An antibody Fv against a DUF5666 domain

The binder covered a patch of beta strands, adjoining loops and the edge of a helix on its target, a DUF5666 domain-containing protein from Verrucomicrobiae. Nothing here was measured: the structures were computed, and each change in binding reflects a prediction model's assessment of the interface.

Target sequence: MKKLIALAAALMVANASYAGCGLKVPVSGEVKAYSAEKKELTVGTTAVTLAATVKITDAQGKEVKAADLVGKKVTVSTDKHNKKGESVAIQK

Starting Fv: VH: EVQLVESGGGLVQPGGSLRLSCAASGFSLSKNLVHWVRQAPGKGLEWVASIYDSNGFTSYADSVKGRFTISADTSKNTAYLQMNSLRAEDTAVYYCARNPVQEKNGIIYLNNFFEYWGQGTLVTVSS VL: DIQMTQSPSSLSASVGDRVTITCRASQSIDNFLAWYQQKPGKAPKLLIYSANKLQSGVPSRFSGSRSGTDFTLTISSLQPEDFATYYCQQYVNFPYTFGQGTKVEIK

The two are predicted to dock like this:
Amino acid sequence: MKKLIALAAALMVANASYAGCGLKVPVSGEVKAYSAEKKELTVGTTAVTLAATVKITDAQGKEVKAADLVGKKVTVSTDKHNKKGESVAIQK
Amino acid sequence: EVQLVESGGGLVQPGGSLRLSCAASGFSLSKNLVHWVRQAPGKGLEWVASIYDSNGFTSYADSVKGRFTISADTSKNTAYLQMNSLRAEDTAVYYCARNPVQEKNGIIYLNNFFEYWGQGTLVTVSS
Amino acid sequence: DIQMTQSPSSLSASVGDRVTITCRASQSIDNFLAWYQQKPGKAPKLLIYSANKLQSGVPSRFSGSRSGTDFTLTISSLQPEDFATYYCQQYVNFPYTFGQGTKVEIK
């Protein structure tokens, strides 16, 4: 009975295209808008998609919500490969 | 109708203090940004400070940081500029101004061009 | 900080002339540019926002355009009431910076 062995092994989960590479590219500027639907922060002229695990902090390192960033100057640390914002910090 | 009325300007000595008021009508300060922009006699326009009371955000030009404090009292629909340690270069007409609120697809976009301006109040810092 | 360089500093023109004022940004600001008119003793008045959008109540003889980081305010047919100083302003990032102004004098 060789029925189901081949099918259980055939499924590969595609992944790496969304995994970060650890290299960071900063995006800095004033937050013009935030879209919760797209998880997209518009910083100056640049739209940045935020990672699901993004850390968002004020100038003292306290956690704040993405919606509270509008109007503030921030630095977003983006992953070089997937381009997603992994942290957002309000500038002092 | 949207109106902004500045008051509190006057003559003050260097090192002195002055508080400017910006009384707003026709809109709520709690849902908008208010700005102070100044103009020295015969000179151009310089942004000074902004407040977005809804999220507690304030920002300042480097030339005034640590000396000026912008605030709002939403119960009086009035913004304030507390000016301390005044210098001769702070001599200017001070305007308060408001940017428009812009919405697209339920998203508020903050675009800080100044659609409404008050008449201005003159601050003279002189020995 | 983003510097805005306006030219010319002043100009004289006759009623009916086409007047062009330019403003150059020191870096990309997309369309985040406004133009203001200011008459002596008065607050600035918004003319143009988003580089080329006319503010409500502003005469259609005023227009704005963009080419890269170069921005132009045009008055197609100068009127006596257009005697004023004109300022550009970037609003992509604070500090929000203005050009130094262009004084338009009517001959």

Positions are numbered sequentially along each chain, without an antibody numbering scheme. In the starting model, heavy-chain CDR-H3 lay along target K32 to S35, and CDR-H2 met the stretch from target D68 to K72. Light-chain CDR-L3 gathered around target E30, K32, G44 and K73, while CDR-L1 rested on target T45. Each trial edited the incumbent, meaning the best design so far, and was compared with it.

Trial 1. The edits were I to L at heavy-chain position 108 and D to W at light-chain position 30. The isoleucine had only grazed target K32 and A33, and the aspartate had rested against target T45. The pair was predicted to be harmful and was dropped. The model could not place the variant with confidence, so its contacts were unknown. Tryptophan may have been too bulky beside T45, but the reshaped heavy-chain side chain could also have mattered.

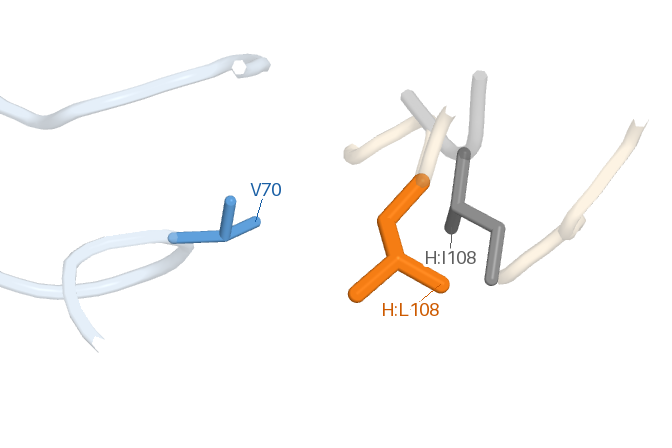
I to L at heavy-chain position 108 is overlaid on the incumbent's pose near target V70, with the old side chain gray, the new one orange and target residues blue. These views use one predicted model apiece and draw its polar contacts as dashes; the text counts only contacts that most of the models share.

Trial 2. Both edits fell in light-chain CDR-L1: I to L at position 29 and F to E at position 32. The phenylalanine had packed against target T45, which the isoleucine just brushed. The variant was expected to be a weaker binder, and the incumbent stayed. No reliable pose emerged. Replacing an aromatic face with a carboxylate plausibly cost packing, although the leucine might also have disturbed the loop.

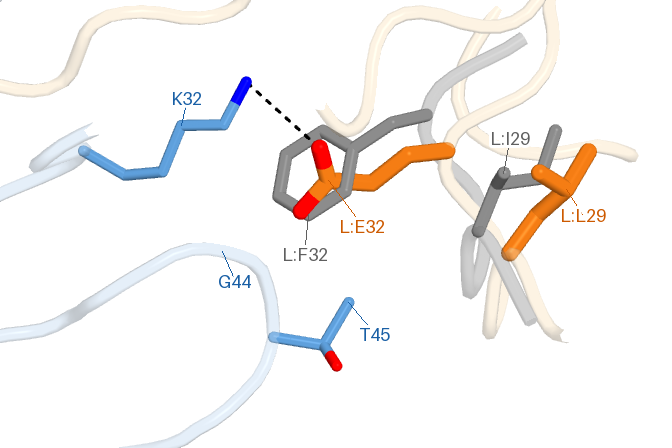
I to L at light-chain position 29 and F to E at position 32 appear with target K32, G44 and T45.

Trial 3. F to Y at heavy-chain position 57 was combined with N to K at light-chain position 93. The phenylalanine had lain against target G71 and K72, and the asparagine had hydrogen-bonded to the backbone of target E30. By the model, this variant was less likely to bind, and it was set aside. Its placement was uncertain. A new lysine near target K73 may have been repelled, though the tyrosine's hydroxyl could not be excluded as the cause.

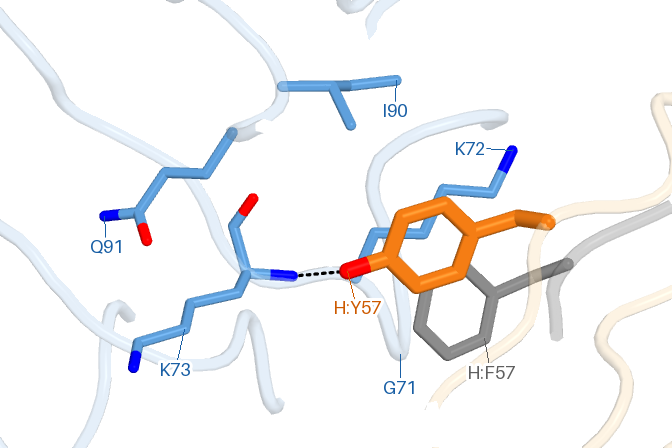
F to Y at heavy-chain position 57 is shown with target G71, K72, K73, I90 and Q91.

Trial 4. The edits were F to N at heavy-chain position 57, which covered target G71 and K72, and Y to L at light-chain position 96, which both packed on and hydrogen-bonded to target E30. Together they were predicted to weaken binding and were not kept. The complex could not be modelled confidently. Both edits removed a ring, and leucine cannot donate a side-chain hydrogen bond to glutamate, so either might have been responsible.

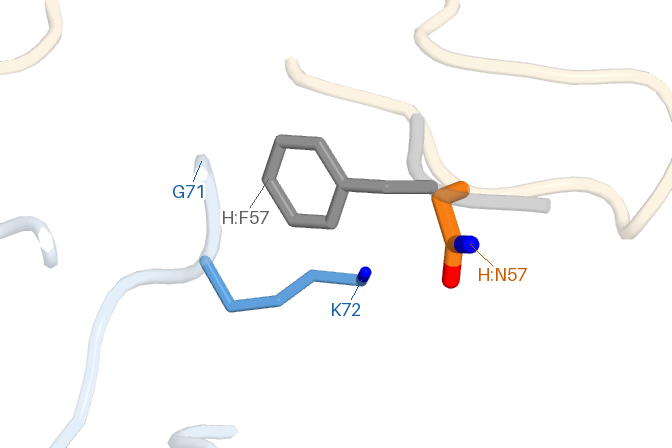
F to N at heavy-chain position 57 is drawn beside target G71 and K72.

Trial 5. Heavy-chain CDR-H3 received I to Y at position 108 and N to H at position 112. The isoleucine had lightly touched target K32 and A33, while the asparagine had hydrogen-bonded to target E30. The combination was predicted to be harmful, leaving the incumbent in place. There was no dependable pose to inspect, but the larger rings may have crowded the loop.

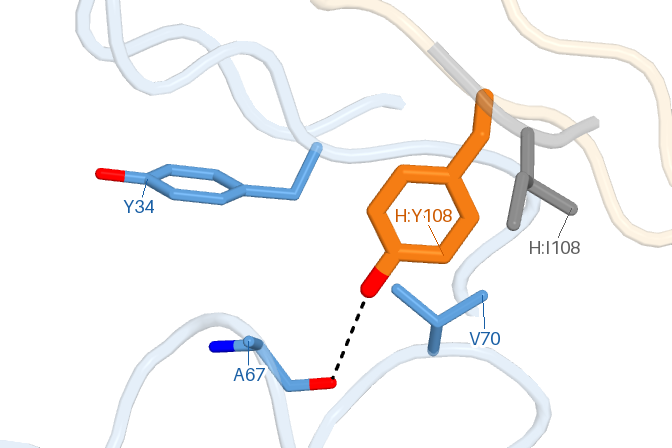
I to Y at heavy-chain position 108 appears with target Y34, A67 and V70.

Trial 6. Heavy-chain CDR-H2 received Y to V at position 52 and F to L at position 57. The tyrosine had made marginal contact with target V70, and the phenylalanine had packed on target G71 and K72. The pair was predicted to be harmless but no real gain, so the incumbent remained. The valine made no consistent contact, and the leucine reached only K72. Hydrogen bonds from heavy-chain N55 to the target V70 backbone and from heavy-chain N112 to target E30 also disappeared. Apparently neither these bonds nor the two rings were indispensable.

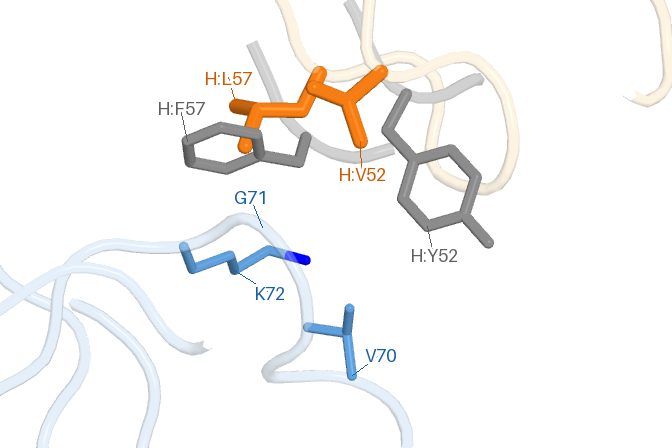
Y to V at heavy-chain position 52 and F to L at position 57 are shown with target V70, G71 and K72.

Trial 7. L to P at heavy-chain position 110 came with Y to K at light-chain position 91. Both old residues had hydrogen-bonded to target K32 through their backbones, and the leucine had also packed on target V70. The model made this variant less likely to bind, and it was discarded. No convincing pose was found. Proline lacks a backbone NH and may have broken the pairing with the target strand, while the lysine may have brought like charges together near K32.

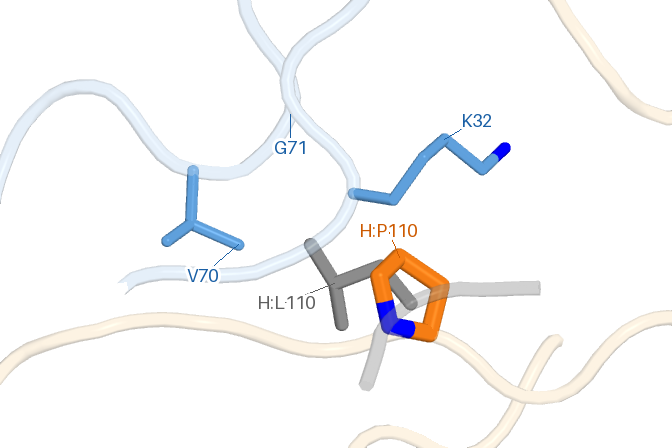
L to P at heavy-chain position 110 is overlaid on the incumbent's pose with target K32, V70 and G71.

Trial 8. Light-chain CDR-L3 received F to T at position 94 and Y to F at position 96. The phenylalanine had packed on target E30 and K73 and bonded to both through its backbone. The tyrosine had packed on and hydrogen-bonded to E30. A weaker binder was expected, and the edits were dropped. The pose was unresolved. The likely costs were the lost ring over those long side chains, the lost hydroxyl for the glutamate, or both.

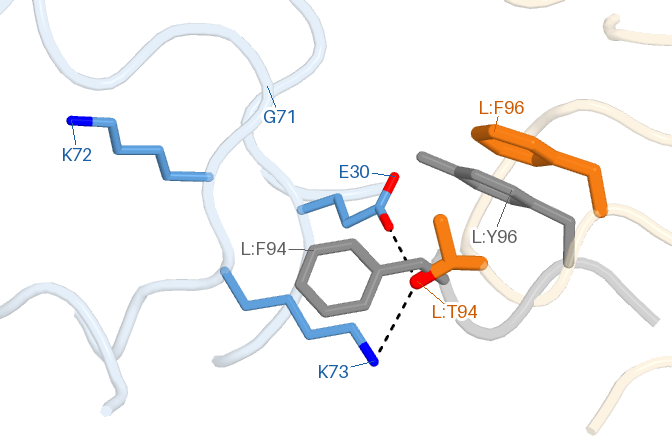
F to T at light-chain position 94 and Y to F at position 96 appear with target E30, G71, K72 and K73.

Trial 9. The only edit was Y to I at heavy-chain position 109, where the tyrosine had packed on target A33. It was predicted to weaken binding and was not retained. Although the model gave no trustworthy pose, the effect belonged to this edit alone. Isoleucine branches next to the backbone and may have fitted poorly over the small alanine.

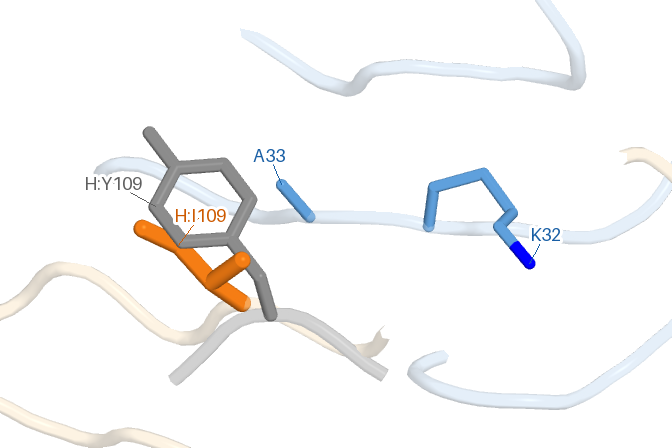
Y to I at heavy-chain position 109 is drawn with target K32 and A33.

Trial 10. The heavy-chain edits were F to D at position 57, which lay on target G71 and K72, and N to Y at position 112, which hydrogen-bonded to target E30. They were predicted to be harmful, so the starting design remained the incumbent. Binding geometry could not be established. Aspartate offers little packing surface despite a charge complementary to lysine, and tyrosine may have been too large near E30.

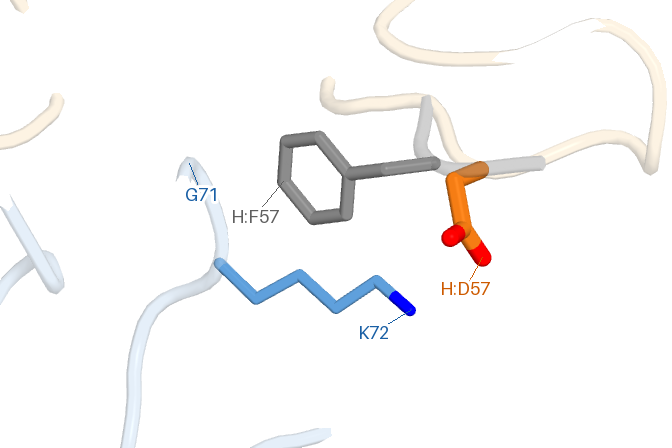
F to D at heavy-chain position 57 is overlaid on the incumbent's pose beside target G71 and K72.

Trial 11. The only edit was V to L at light-chain position 92. The valine had packed on target G44 and hydrogen-bonded to target K32 through its backbone. The edit was predicted to be helpful, and the variant became the incumbent. Leucine kept the same contacts, so these did not explain the gain. Its longer nonpolar side chain may have better filled the space beside the glycine.

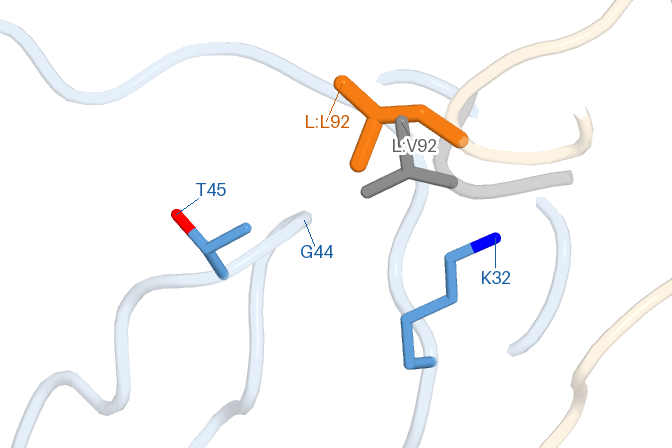
V to L at light-chain position 92 is shown with target K32, G44 and T45.

Trial 12. F to H at heavy-chain position 57 was combined with N to I at light-chain position 93. The phenylalanine had covered target G71 and K72, and the asparagine had bonded to the target E30 backbone. The variant was expected to be a stronger binder, and both edits were carried forward. Histidine packed on K72, while isoleucine traded the hydrogen bond for packing on target G29, E30 and K73. Heavy-chain L110 also gained packing on target K32. Broader nonpolar contact was a plausible reason, though neither edit was tested alone.

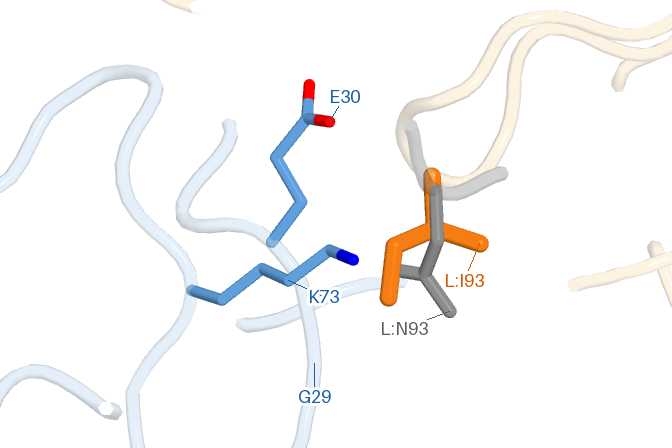
N to I at light-chain position 93 appears with target G29, E30 and K73.

Trial 13. The edits were L to R at heavy-chain position 110 and L to E at light-chain position 92. The heavy-chain leucine had packed on target K32 and V70, the light-chain leucine on target G44, and both backbones had bonded to K32. Binding was predicted to weaken, and the incumbent stayed. The backbone bonds and V70 contact survived, but packing on K32 and G44 was lost. Arginine's positive charge near the lysine, or glutamate's poor cover of the glycine, may have been the cost.

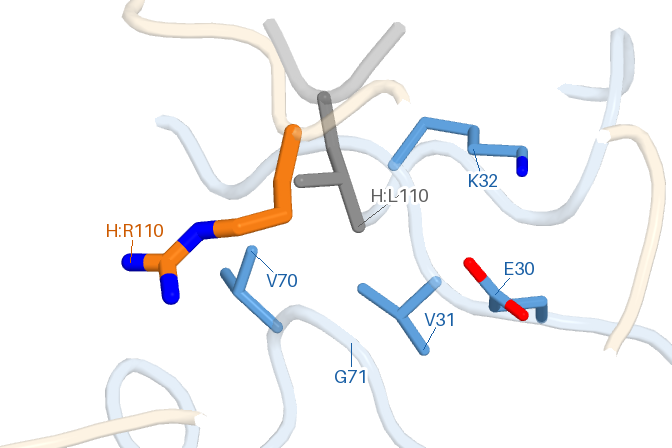
L to R at heavy-chain position 110 is drawn with target E30, V31, K32, V70 and G71.

Trial 14. The heavy-chain edits were L to F at position 33, which had no stable target contact, and Y to M at position 109, which packed on target A33. By the model, the variant was more likely to bind, and it became the incumbent. Phenylalanine reached target G71, and methionine preserved the A33 contact. Heavy-chain N55 gained packing and a hydrogen bond to the backbone at target D68, while light-chain F32 left target T45. The ring may have exploited the backbone that glycine leaves exposed, and unbranched methionine may have fitted where isoleucine had not, but their shares could not be separated.

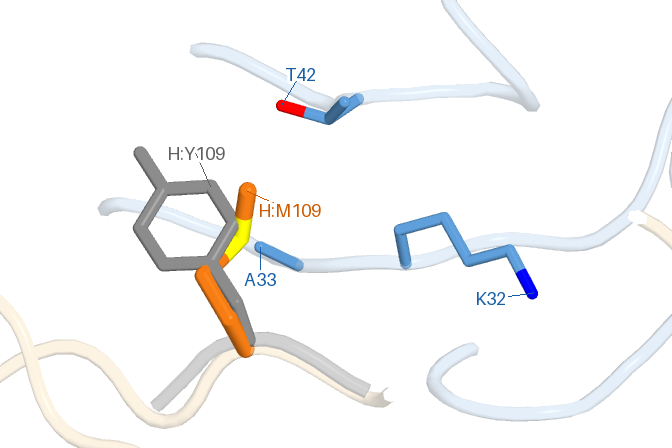
Y to M at heavy-chain position 109 is shown with target K32, A33 and T42.

Trial 15. Heavy-chain CDR-H3 received I to L at position 107 and L to A at position 110. The isoleucine had packed on target S35, and the leucine had packed on target K32 and V70 while pairing with the K32 backbone. The edits were predicted to strengthen binding and were kept. The new leucine still lay on S35, and alanine retained only the backbone pairing. Heavy-chain G106 and I108 formed new backbone-to-backbone bonds with target A36 and Y34, respectively, and I108 packed on target A67. Heavy-chain H57 lost a bond to the target G71 backbone. The smaller residue, the shifted branch or both may have let the loop settle along the target strand.

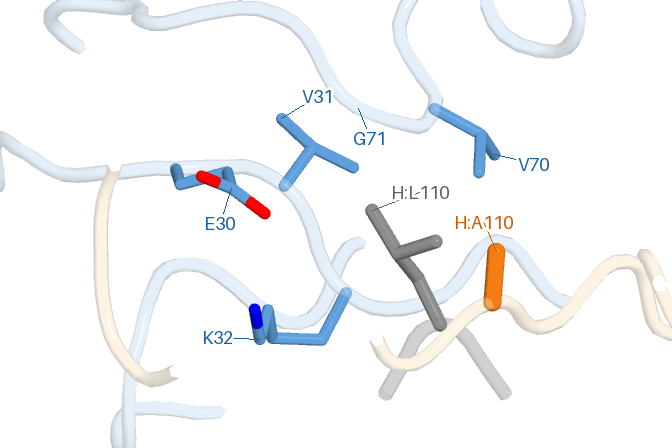
L to A at heavy-chain position 110 appears with target E30, V31, K32, V70 and G71.

The design from trial 15 was the best overall, with a confident modelled interface and far stronger predicted binding than the start. It carried heavy-chain F33, H57, L107, M109 and A110, and light-chain L92 and I93.

Final Fv: VH: EVQLVESGGGLVQPGGSLRLSCAASGFSLSKNFVHWVRQAPGKGLEWVASIYDSNGHTSYADSVKGRFTISADTSKNTAYLQMNSLRAEDTAVYYCARNPVQEKNGLIMANNFFEYWGQGTLVTVSS VL: DIQMTQSPSSLSASVGDRVTITCRASQSIDNFLAWYQQKPGKAPKLLIYSANKLQSGVPSRFSGSRSGTDFTLTISSLQPEDFATYYCQQYLIFPYTFGQGTKVEIK

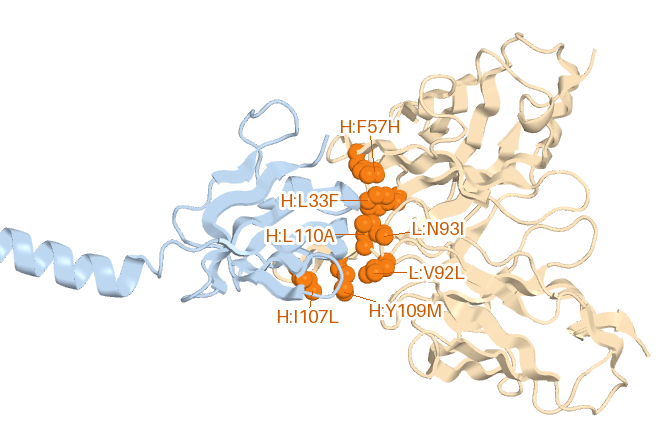
The whole final complex shows the target in pale blue and the binder in pale orange, with side chains that differ from the start as orange spheres.

For this target, the predictions favored backbone pairing of heavy-chain positions 106, 108 and 110 with target A36, Y34 and K32. Small alanine suited position 110, with nonpolar L107 over target S35, I108 against target A67 and V70, and M109 over target A33. Nearby, the favored design placed heavy-chain F33 on target G71, N55 at the target D68 and V70 backbones, and H57 on target K72, where an aromatic ring did not seem essential. On the light-chain side, the predictions favored nonpolar L92 against target G44 and I93 across target G29, E30 and K73, while keeping the ring of F94 on K73 and the hydroxyl of Y96 for E30.

The clearest edit to avoid was isoleucine at heavy-chain position 109. The predictions also disfavored designs with proline or arginine at heavy-chain position 110, rings at heavy-chain position 112, or new charges at light-chain positions 32 and 91 to 93, although these warnings all came from paired edits.